The starting design is a 63-residue minibinder, modelled with one strand paired along a strand of its target and two helices resting against the surface nearby. The target is an Lrp/AsnC family transcriptional regulator from a Bacillota bacterium. Every structure and binding effect here is a prediction, and none is an experimental result.

Target: MAETFPELDELDFAIIRFLETDGRMPYTTIASELNVAESTVRKRITRLIDSKVLEIVAIPDPVKVGLGTVALIGVKIEGDDLQTAVEILQEKEMVRFIGVTTGTFDLMIGVTMDSNERLFDFVTHTLRKIPGVVGSQTSLILKVFKQRV

Starting binder: SYYAINFDNDADIAFWKLVIEFLKKYGKESMIPLLEKYGVKNSAKLSDEQFEAFVEELKELVQ

Predicted complex (target, then binder):
Amino acid sequence: MAETFPELDELDFAIIRFLETDGRMPYTTIASELNVAESTVRKRITRLIDSKVLEIVAIPDPVKVGLGTVALIGVKIEGDDLQTAVEILQEKEMVRFIGVTTGTFDLMIGVTMDSNERLFDFVTHTLRKIPGVVGSQTSLILKVFKQRV
Amino acid sequence: SYYAINFDNDADIAFWKLVIEFLKKYGKESMIPLLEKYGVKNSAKLSDEQFEAFVEELKELVQ
Repeated sequence: MAETFPELDELDFAIIRFLETDGRMPYTTIASELNVAESTVRKRITRLIDSKVLEIVAIPDPVKVGLGTVALIGVKIEGDDLQTAVEILQEKEMVRFIGVTTGTFDLMIGVTMDSNERLFDFVTHTLRKIPGVVGSQTSLILKVFKQRV
Repeated sequence: SYYAINFDNDADIAFWKLVIEFLKKYGKESMIPLLEKYGVKNSAKLSDEQFEAFVEELKELVQ
């Protein structure tokens, strides 16, 4: 399967790097640092956002907002059901990340929810019902160090 | 780098329920010293003997 990727130039990457540091950096500041017109920065950022290359969002602390149950789940899929499983998981609000992997697991997913009991129910009922799922392992996260990017 | 409890979701139902009960009673921060006593950050790294001791300790604490 082939995927189409957006074409990005050096200026696009420079803008992205500034916004990775501060998603609210004024466009005039970016323009000054890069020695380009502010209108150029604005057009580039608009295109990056509209094409989904870049997304600027708030990232709340899950514990402080009551979603303190955080887990990574490796999922083993057999047969031709991988795409179907991804589509089903994409619809689940508690699923925050889905990656197709190689090796021991076929998918790695990240989930957050408001209780450990709900995580147990998700794994034993929701995940089990997905076509092709033949096994899974859950890492219930107790504490994270230095996960800042 | 993280602290975690690892479950084989097809085999570890009793352990899962035990961990949930511990966390309900004592919170996630209380689990960390128990893992550190065995020199690990993730329960998946416990030896079989260590795991049995870990489970027995959890059972005593949730009574």

Residues numbered up to 63 belong to the binder, and all higher numbers to the target. The binder's strand runs along Thr138 to Phe145, its first helix lies over Phe120, and its second covers Leu142. Each step makes several swaps in the current lead, initially the starting design, and is judged against it.

Q: Tyr2 rests on Ile141, Ile13 on Phe120, and Ile20 on Asn116, Glu117 and Phe120. Is Y2M/I13L/I20V something I'd regret ordering?

A: Probably; predicted binding gets much worse, with no reliable bound arrangement. The shorter Val20 may not span those three residues, though the swaps can't be separated.

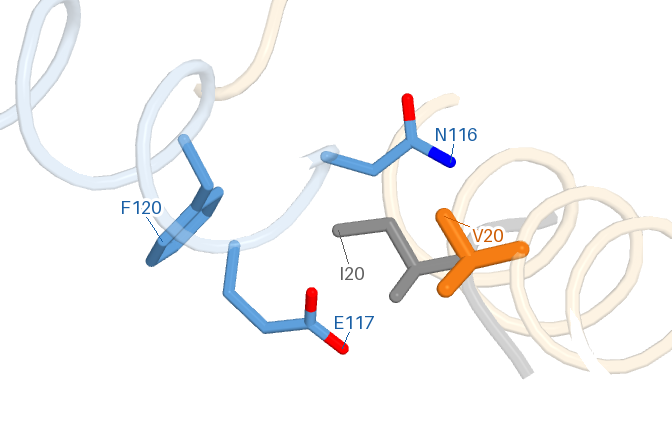
I20V beside Asn116, Glu117 and Phe120, with the old side chain gray, the new one orange and target residues blue. Throughout, dashed lines are the polar contacts of just the one model drawn; the text goes by what most predictions agree on, which may be fewer bonds.

Q: Asn9 hydrogen-bonds to Ser136 and Thr138, Ile13 touches Phe120, and Lys24 forms a salt bridge with Glu117. Is N9D/I13L/K24N a gain-of-affinity change?

A: Yes, predicted affinity improves, and this becomes the current lead. Asp9 keeps the old bonds, adds one to Thr138's backbone and uses its own backbone to bond with Arg128. Leu13 stays on Phe120, and Asn24 hydrogen-bonds to Glu117. The richer network around Asp9 is a plausible cause, though all three swaps carry forward together.

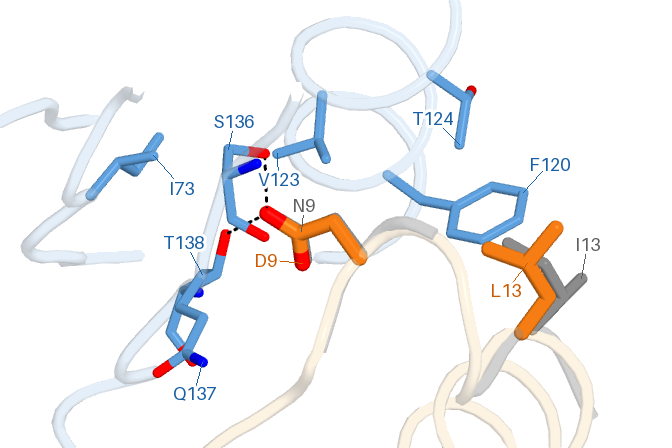
N9D and I13L with Phe120, Val123, Ser136 and Thr138.

Q: Asn6 bonds to Ser139, Phe7 lies against Thr138 and Leu140, and Asp9 bonds to Arg128, Ser136 and Thr138. With N6K/F7L/D9S, is binding tightened or loosened?

A: Greatly loosened, by the look of the model. Lys6 trades its bond for contact with Gln137, Leu7's side chain leaves Thr138, and Ser9 retains only bonds to Arg128 and Ser136. Serine is probably too short to replace aspartate.

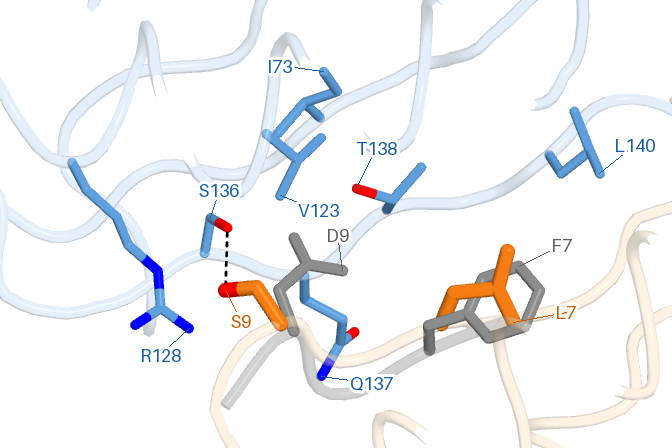
D9S and F7L with Arg128, Ser136, Thr138 and Leu140.

Q: Phe7 covers Thr138 and Leu140, Leu23 grazes Asn116, Leu140 and Leu142, and Asn24 bonds to Glu117. What would you expect from F7Q/L23Q/N24D?

A: Expect much weaker binding; no convincing complex emerges. Two hydrophobic side chains turn polar, and Asp24 may repel Glu117.

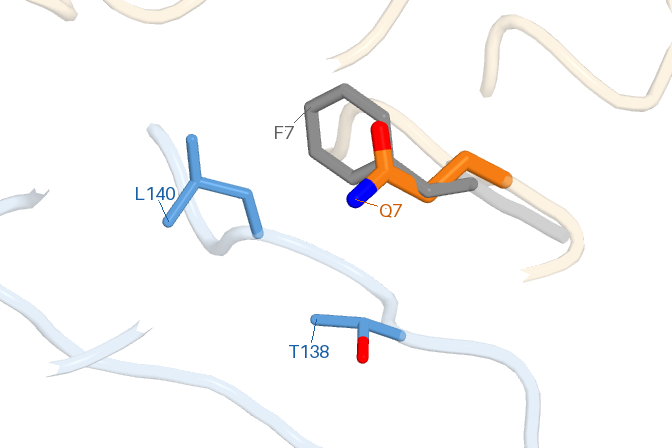
F7Q beside Thr138 and Leu140.

Q: Tyr3 lies against Leu142, Lys143 and Phe145, Asp9 bonds to Ser136 and Thr138, and Ile20 reaches Asn116, Glu117 and Phe120. Would I regret ordering Y3F/D9M/I20M?

A: Probably; modelled binding falls sharply. Phe3's ring leaves Lys143, and Met20 touches only Asn116. Met9 spreads toward Val133, Val134 and Gly135, but that extra contact seems a poor trade for aspartate's side-chain hydrogen bonds.

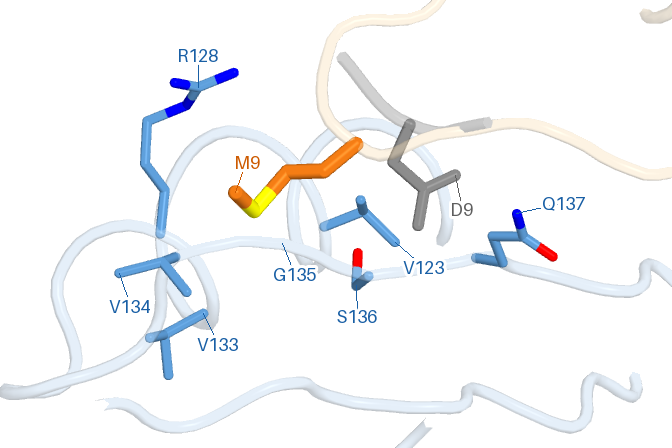
D9M with Arg128, Val133, Val134, Gly135 and Ser136.

Q: Ile20 sits on Asn116, Glu117 and Phe120, while Leu23 and Leu35 both brush Leu142. Does I20Y/L23S/L35M gain affinity?

A: No, predicted affinity drops steeply. Tyr20 and Ser23 reach only Asn116, and Met35 still just brushes Leu142. Asp9 gains a salt bridge with Arg128 but loses its backbone pairing with Ser136. Poorer hydrophobic packing along the first helix may be responsible.

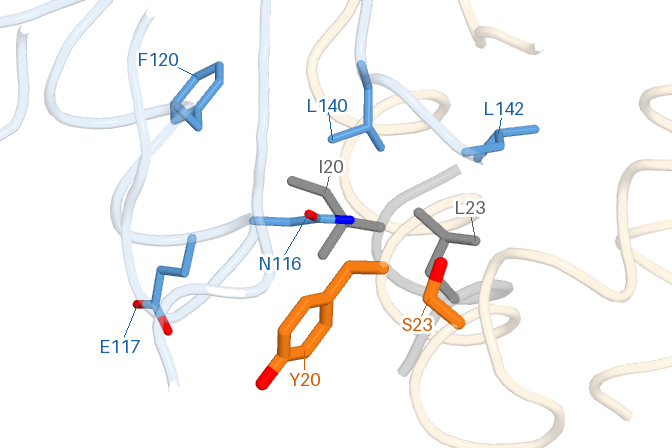
I20Y and L23S with Asn116, Glu117, Phe120 and Leu140.

Q: Asn6 bonds to Ser139, Phe7 covers Thr138 and Leu140, and Asp9 links Ser136 with Thr138. Does N6H/F7L/D9Q tighten or loosen binding?

A: It loosens it greatly, in the prediction. His6 touches Gln137 instead of Ser139, and Leu7's side chain keeps only Leu140. Gln9 holds Ser136 but drops Thr138, suggesting that being polar is not enough here without the right length.

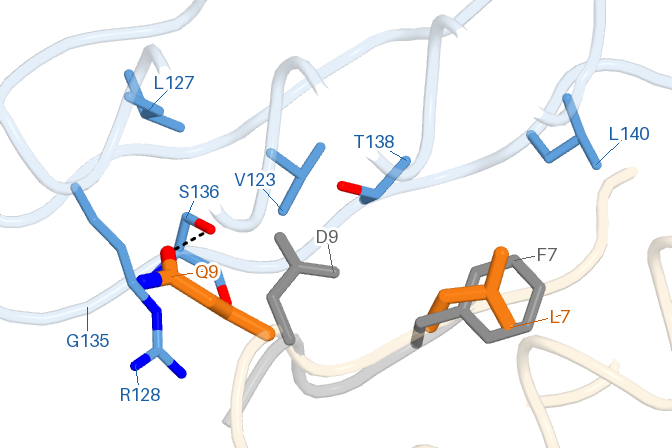
D9Q and F7L with Arg128, Ser136, Thr138 and Leu140.

Q: Lys28 bonds to Gly68's backbone and rests on Leu142, Ile32 touches Leu142 and Lys143, and Leu35 skims Leu142. What should K28L/I32F/L35V do?

A: Expect far weaker binding. Leu28 stays on Leu142 but cannot bond to Gly68, Phe32 only grazes Leu142, and Val35 has no lasting contact. The second helix appears to lose much of its grip.

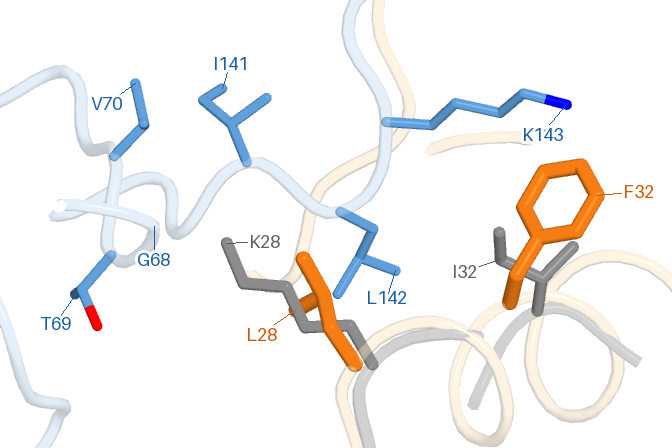
K28L and I32F with Gly68, Leu142 and Lys143.

Q: Tyr3 meets Leu142, Lys143 and Phe145, Ile20 meets Asn116, Glu117 and Phe120, and Lys28 bonds to Gly68. Is Y3F/I20Q/K28R an order I'd regret?

A: Probably; predicted binding gets worse. Arg28 preserves lysine's contacts, so the likelier costs are Phe3's ring leaving Lys143 and Gln20 giving up Phe120 and Asn116 while bonding to Glu117.

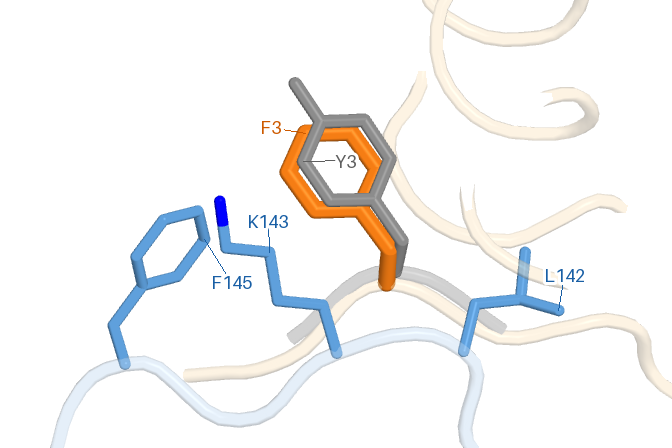
Y3F beside Leu142, Lys143 and Phe145.

Q: Ile5 and Ile32 both lean on Leu142, and Asp9 nestles against Val123, Ser136 and Gln137. Is I5E/D9W/I32K a gain in affinity?

A: No, computed affinity is greatly reduced, and the binder finds no dependable placement. Charges beside the hydrophobic Leu142 could explain this, as could tryptophan's bulk in the loop.

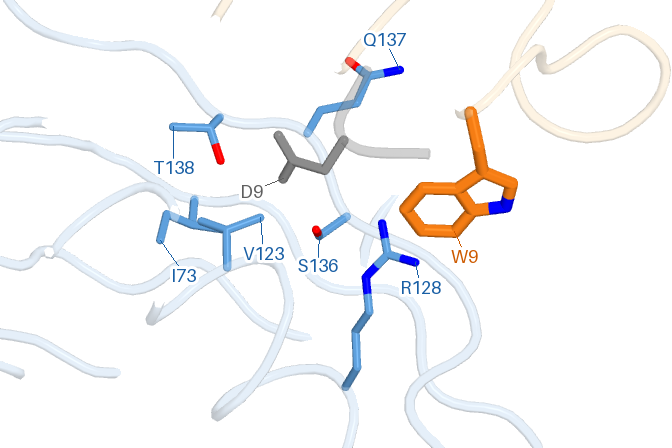
D9W overlaid on the earlier design's pose, with Val123, Ser136, Gln137 and Thr138.

Q: Ile5 rests on Leu142, Val19 grazes Leu140, and Lys28 contacts Gly68 and Leu142. With I5M/V19T/K28P, is binding tighter or looser?

A: Looser, the model suggests. Met5 keeps isoleucine's contacts, Thr19 drifts off the target, and Pro28 touches only Leu142. The missing Gly68 bond may contribute, as may the reduced hydrophobicity at position 19.

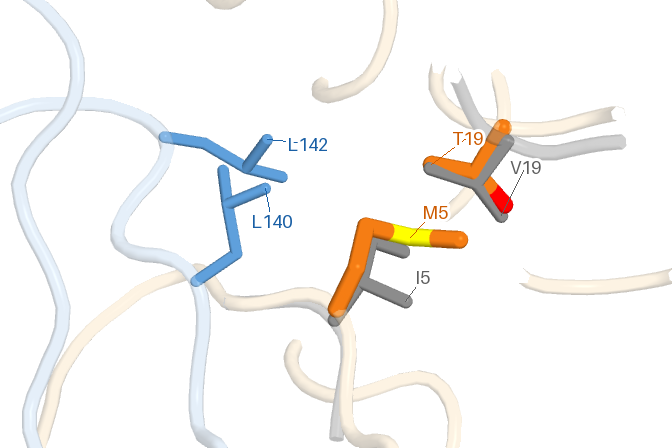
I5M and V19T with Leu140 and Leu142.

Q: Ala4 lightly touches Ser139 through Leu142, Lys28 bonds to Gly68, and Leu35 skims Leu142. What would you expect from A4S/K28Y/L35Q?

A: Much weaker binding is predicted, without a trustworthy complex to inspect. Tyr28 may fit poorly where lysine reached Gly68, and Gln35 could unsettle the helix's packing.

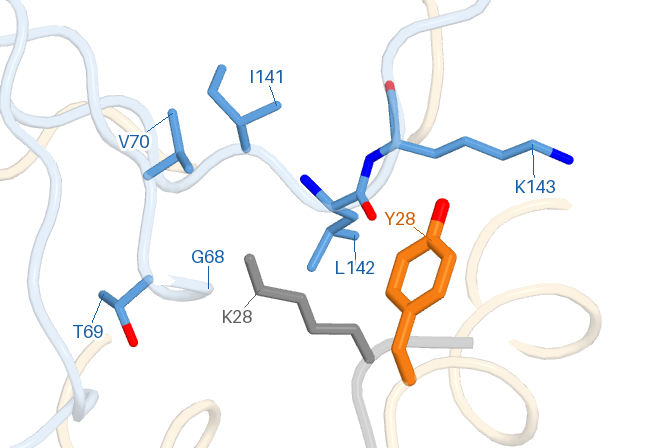
K28Y overlaid on the earlier design's pose, with Gly68, Leu142 and Lys143.

Q: Phe7 covers Thr138 and Leu140, Ile32 meets Leu142 and Lys143, and Lys41 has no lasting target contact. Would I regret F7H/I32F/K41E?

A: Probably; predicted binding is far worse. Phe32 keeps both contacts this time, and Glu41 stays clear of the target. His7 loses Leu140 and Trp16 leaves Thr138, hinting that a smaller, polar ring fills this spot poorly.

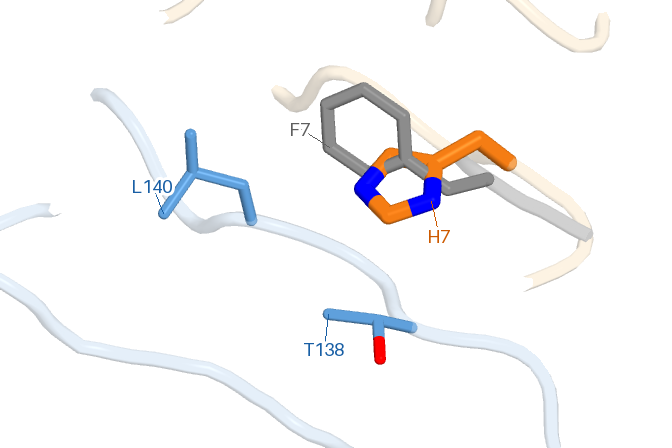
F7H beside Thr138 and Leu140.

Q: Tyr2 rests on Ile141, Tyr3 pairs with Leu142 and Lys143, and Asp9 bonds to Arg128, Ser136 and Thr138. Does Y2L/Y3Q/D9A raise affinity?

A: No, modelled affinity falls a long way. Leu2 still reaches Ile141, but Gln3 loses Lys143, and Ala9 keeps only its backbone pairing with Ser136. The strand seems to loosen at both ends.

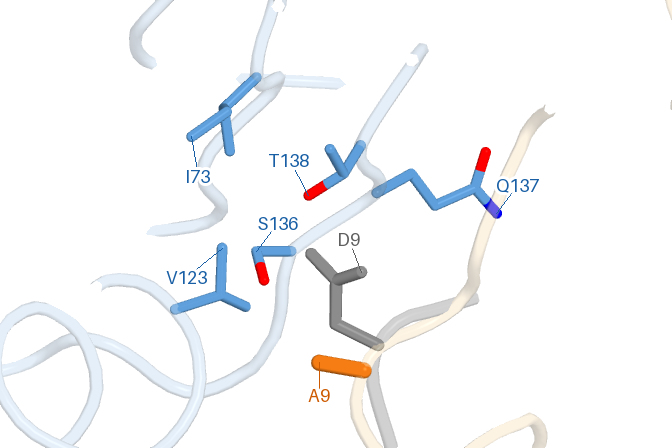
D9A with Val123, Ser136, Gln137 and Thr138.

Q: Tyr3 lies on Leu142, Lys143 and Phe145, Val19 brushes Leu140, and Lys28 holds Gly68 and Leu142. Does Y3F/V19E/K28G tighten or loosen the complex?

A: It is predicted to loosen it severely, leaving no credible binding mode. Glu19 brings charge toward Leu140, while glycine removes lysine's reach and may destabilize the second helix.

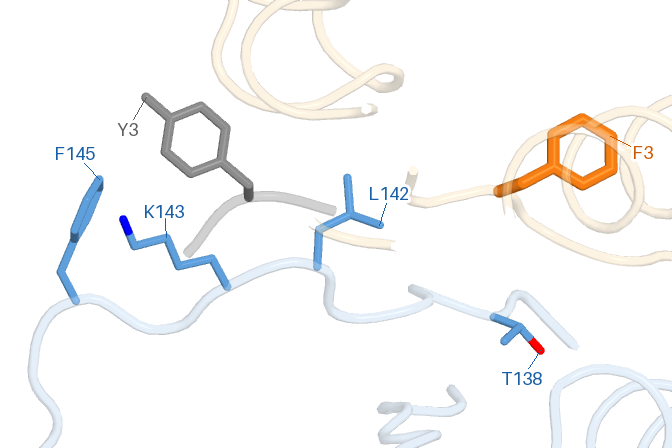
Y3F overlaid on the earlier design's pose, with Leu142, Lys143 and Phe145.

Q: Tyr2 touches Ile141, Asp8 grazes Ser136 and Gln137, and Lys28 contacts Gly68 and Leu142. What should Y2L/D8L/K28L do?

A: Expect much weaker binding. Leu8 settles against Gln137, but Leu2 hardly reaches Ile141, and Leu28 shifts to Leu140. Losing the Gly68 bond is again a plausible cost.

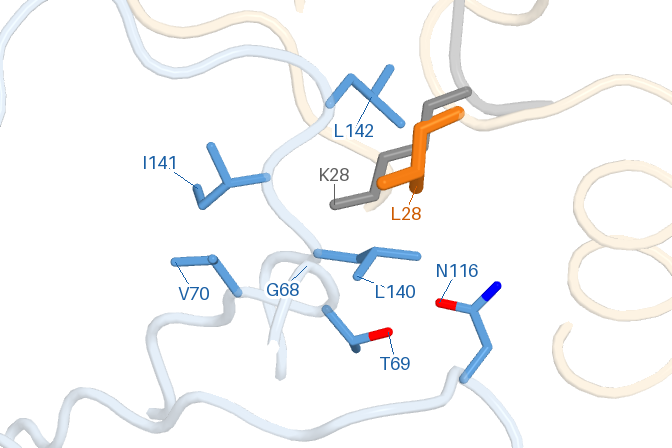
K28L with Gly68, Leu140 and Leu142.

Q: Asn6 bonds to Ser139, Ala11 makes no lasting target contact, and Asn24 bonds to Glu117. Is N6T/A11K/N24K something I'd regret ordering?

A: No, predicted binding improves, and this becomes the current lead. Thr6 keeps the Ser139 bond and adds contact with Gln137, while Asp10 gains a bond to Ser136's backbone. Lys11 stays off the target, and the restored Lys24 only grazes Glu117. Threonine's preference for strands may help, though no variant isolates it.

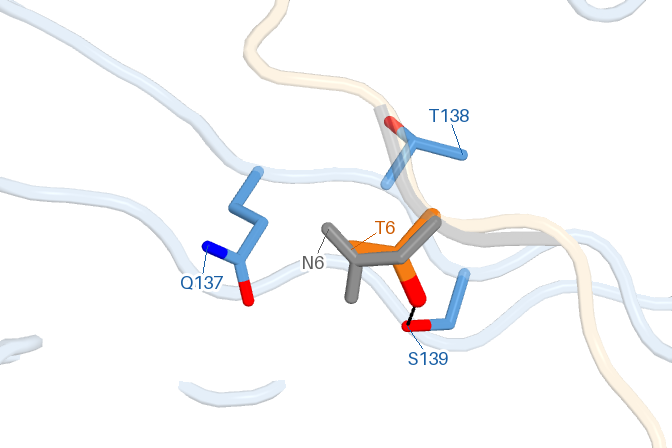
N6T with Gln137, Thr138 and Ser139.

Q: Ile5 leans on Leu142, Lys17 on Phe120, and Asn42 just reaches Ser139. Is I5Y/K17E/N42Q a gain-of-affinity change?

A: No, predicted affinity is far lower. Tyr5 keeps its backbone pairing but leaves Leu142, Glu17 and Gln42 lose touch with the target, and Ser1 unpairs from Phe145. Tyrosine may be too bulky to seat the strand properly.

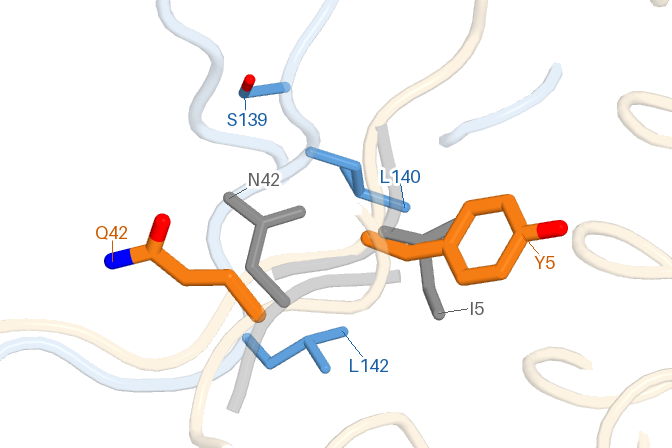
I5Y and N42Q with Ser139, Leu140 and Leu142.

Q: Thr6 contacts Gln137 and Ser139, Phe7 rests on Thr138, and Leu23 grazes Asn116 and Leu140. With T6Q/F7H/L23S, is binding tightened or loosened?

A: Greatly loosened, in the model. Gln6 and Ser23 add hydrogen bonds to Gln137 and Asn116, and His7 stays on Thr138, while Trp16 leaves Thr138 and Asp10 loses Ser136. These shifts don't clearly explain so large a drop; reduced hydrophobic burial may.

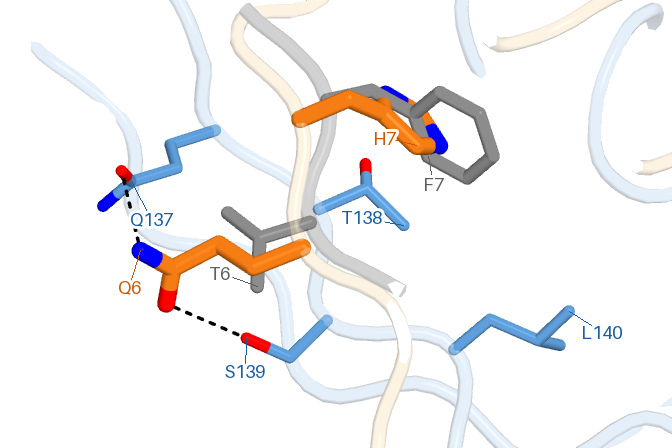
T6Q and F7H with Gln137, Thr138, Ser139 and Leu140.

The best design overall is the lead from step 17. It differs from the start by N6T/N9D/A11K/I13L, with position 24 back at lysine, and has a confidently modelled interface and much better predicted binding.

Final binder: SYYAITFDDDKDLAFWKLVIEFLKKYGKESMIPLLEKYGVKNSAKLSDEQFEAFVEELKELVQ

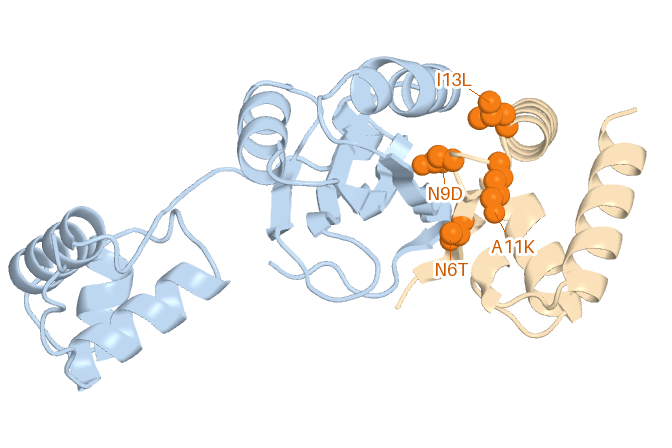
The final complex, with the target pale blue, the binder pale orange and side chains that differ from the start as orange spheres.

The predictions favor a binder that pairs its backbone with the target from Ser136 to Phe145. Along that strand they favor tyrosines at positions 2 and 3, an aliphatic residue at 5 against Leu142, a small hydrogen-bonding residue like threonine at 6, and phenylalanine at 7. Position 9 appears to want a short polar side chain that reaches both Ser136 and Thr138, with aspartate in the best designs.

On the helices, the favored arrangement surrounds Phe120 with Leu13, Trp16, Lys17 and Ile20, and covers Leu142 with Met31 and Ile32. A long, basic side chain at 28 can reach Gly68's backbone.

Since the swaps come in groups, the cautions are inferences too. The predictions argue against polar replacements at 7, 19 and 23, much larger or smaller residues at 9, losing the Gly68 bond, and trading hydrophobic packing for an extra hydrogen bond.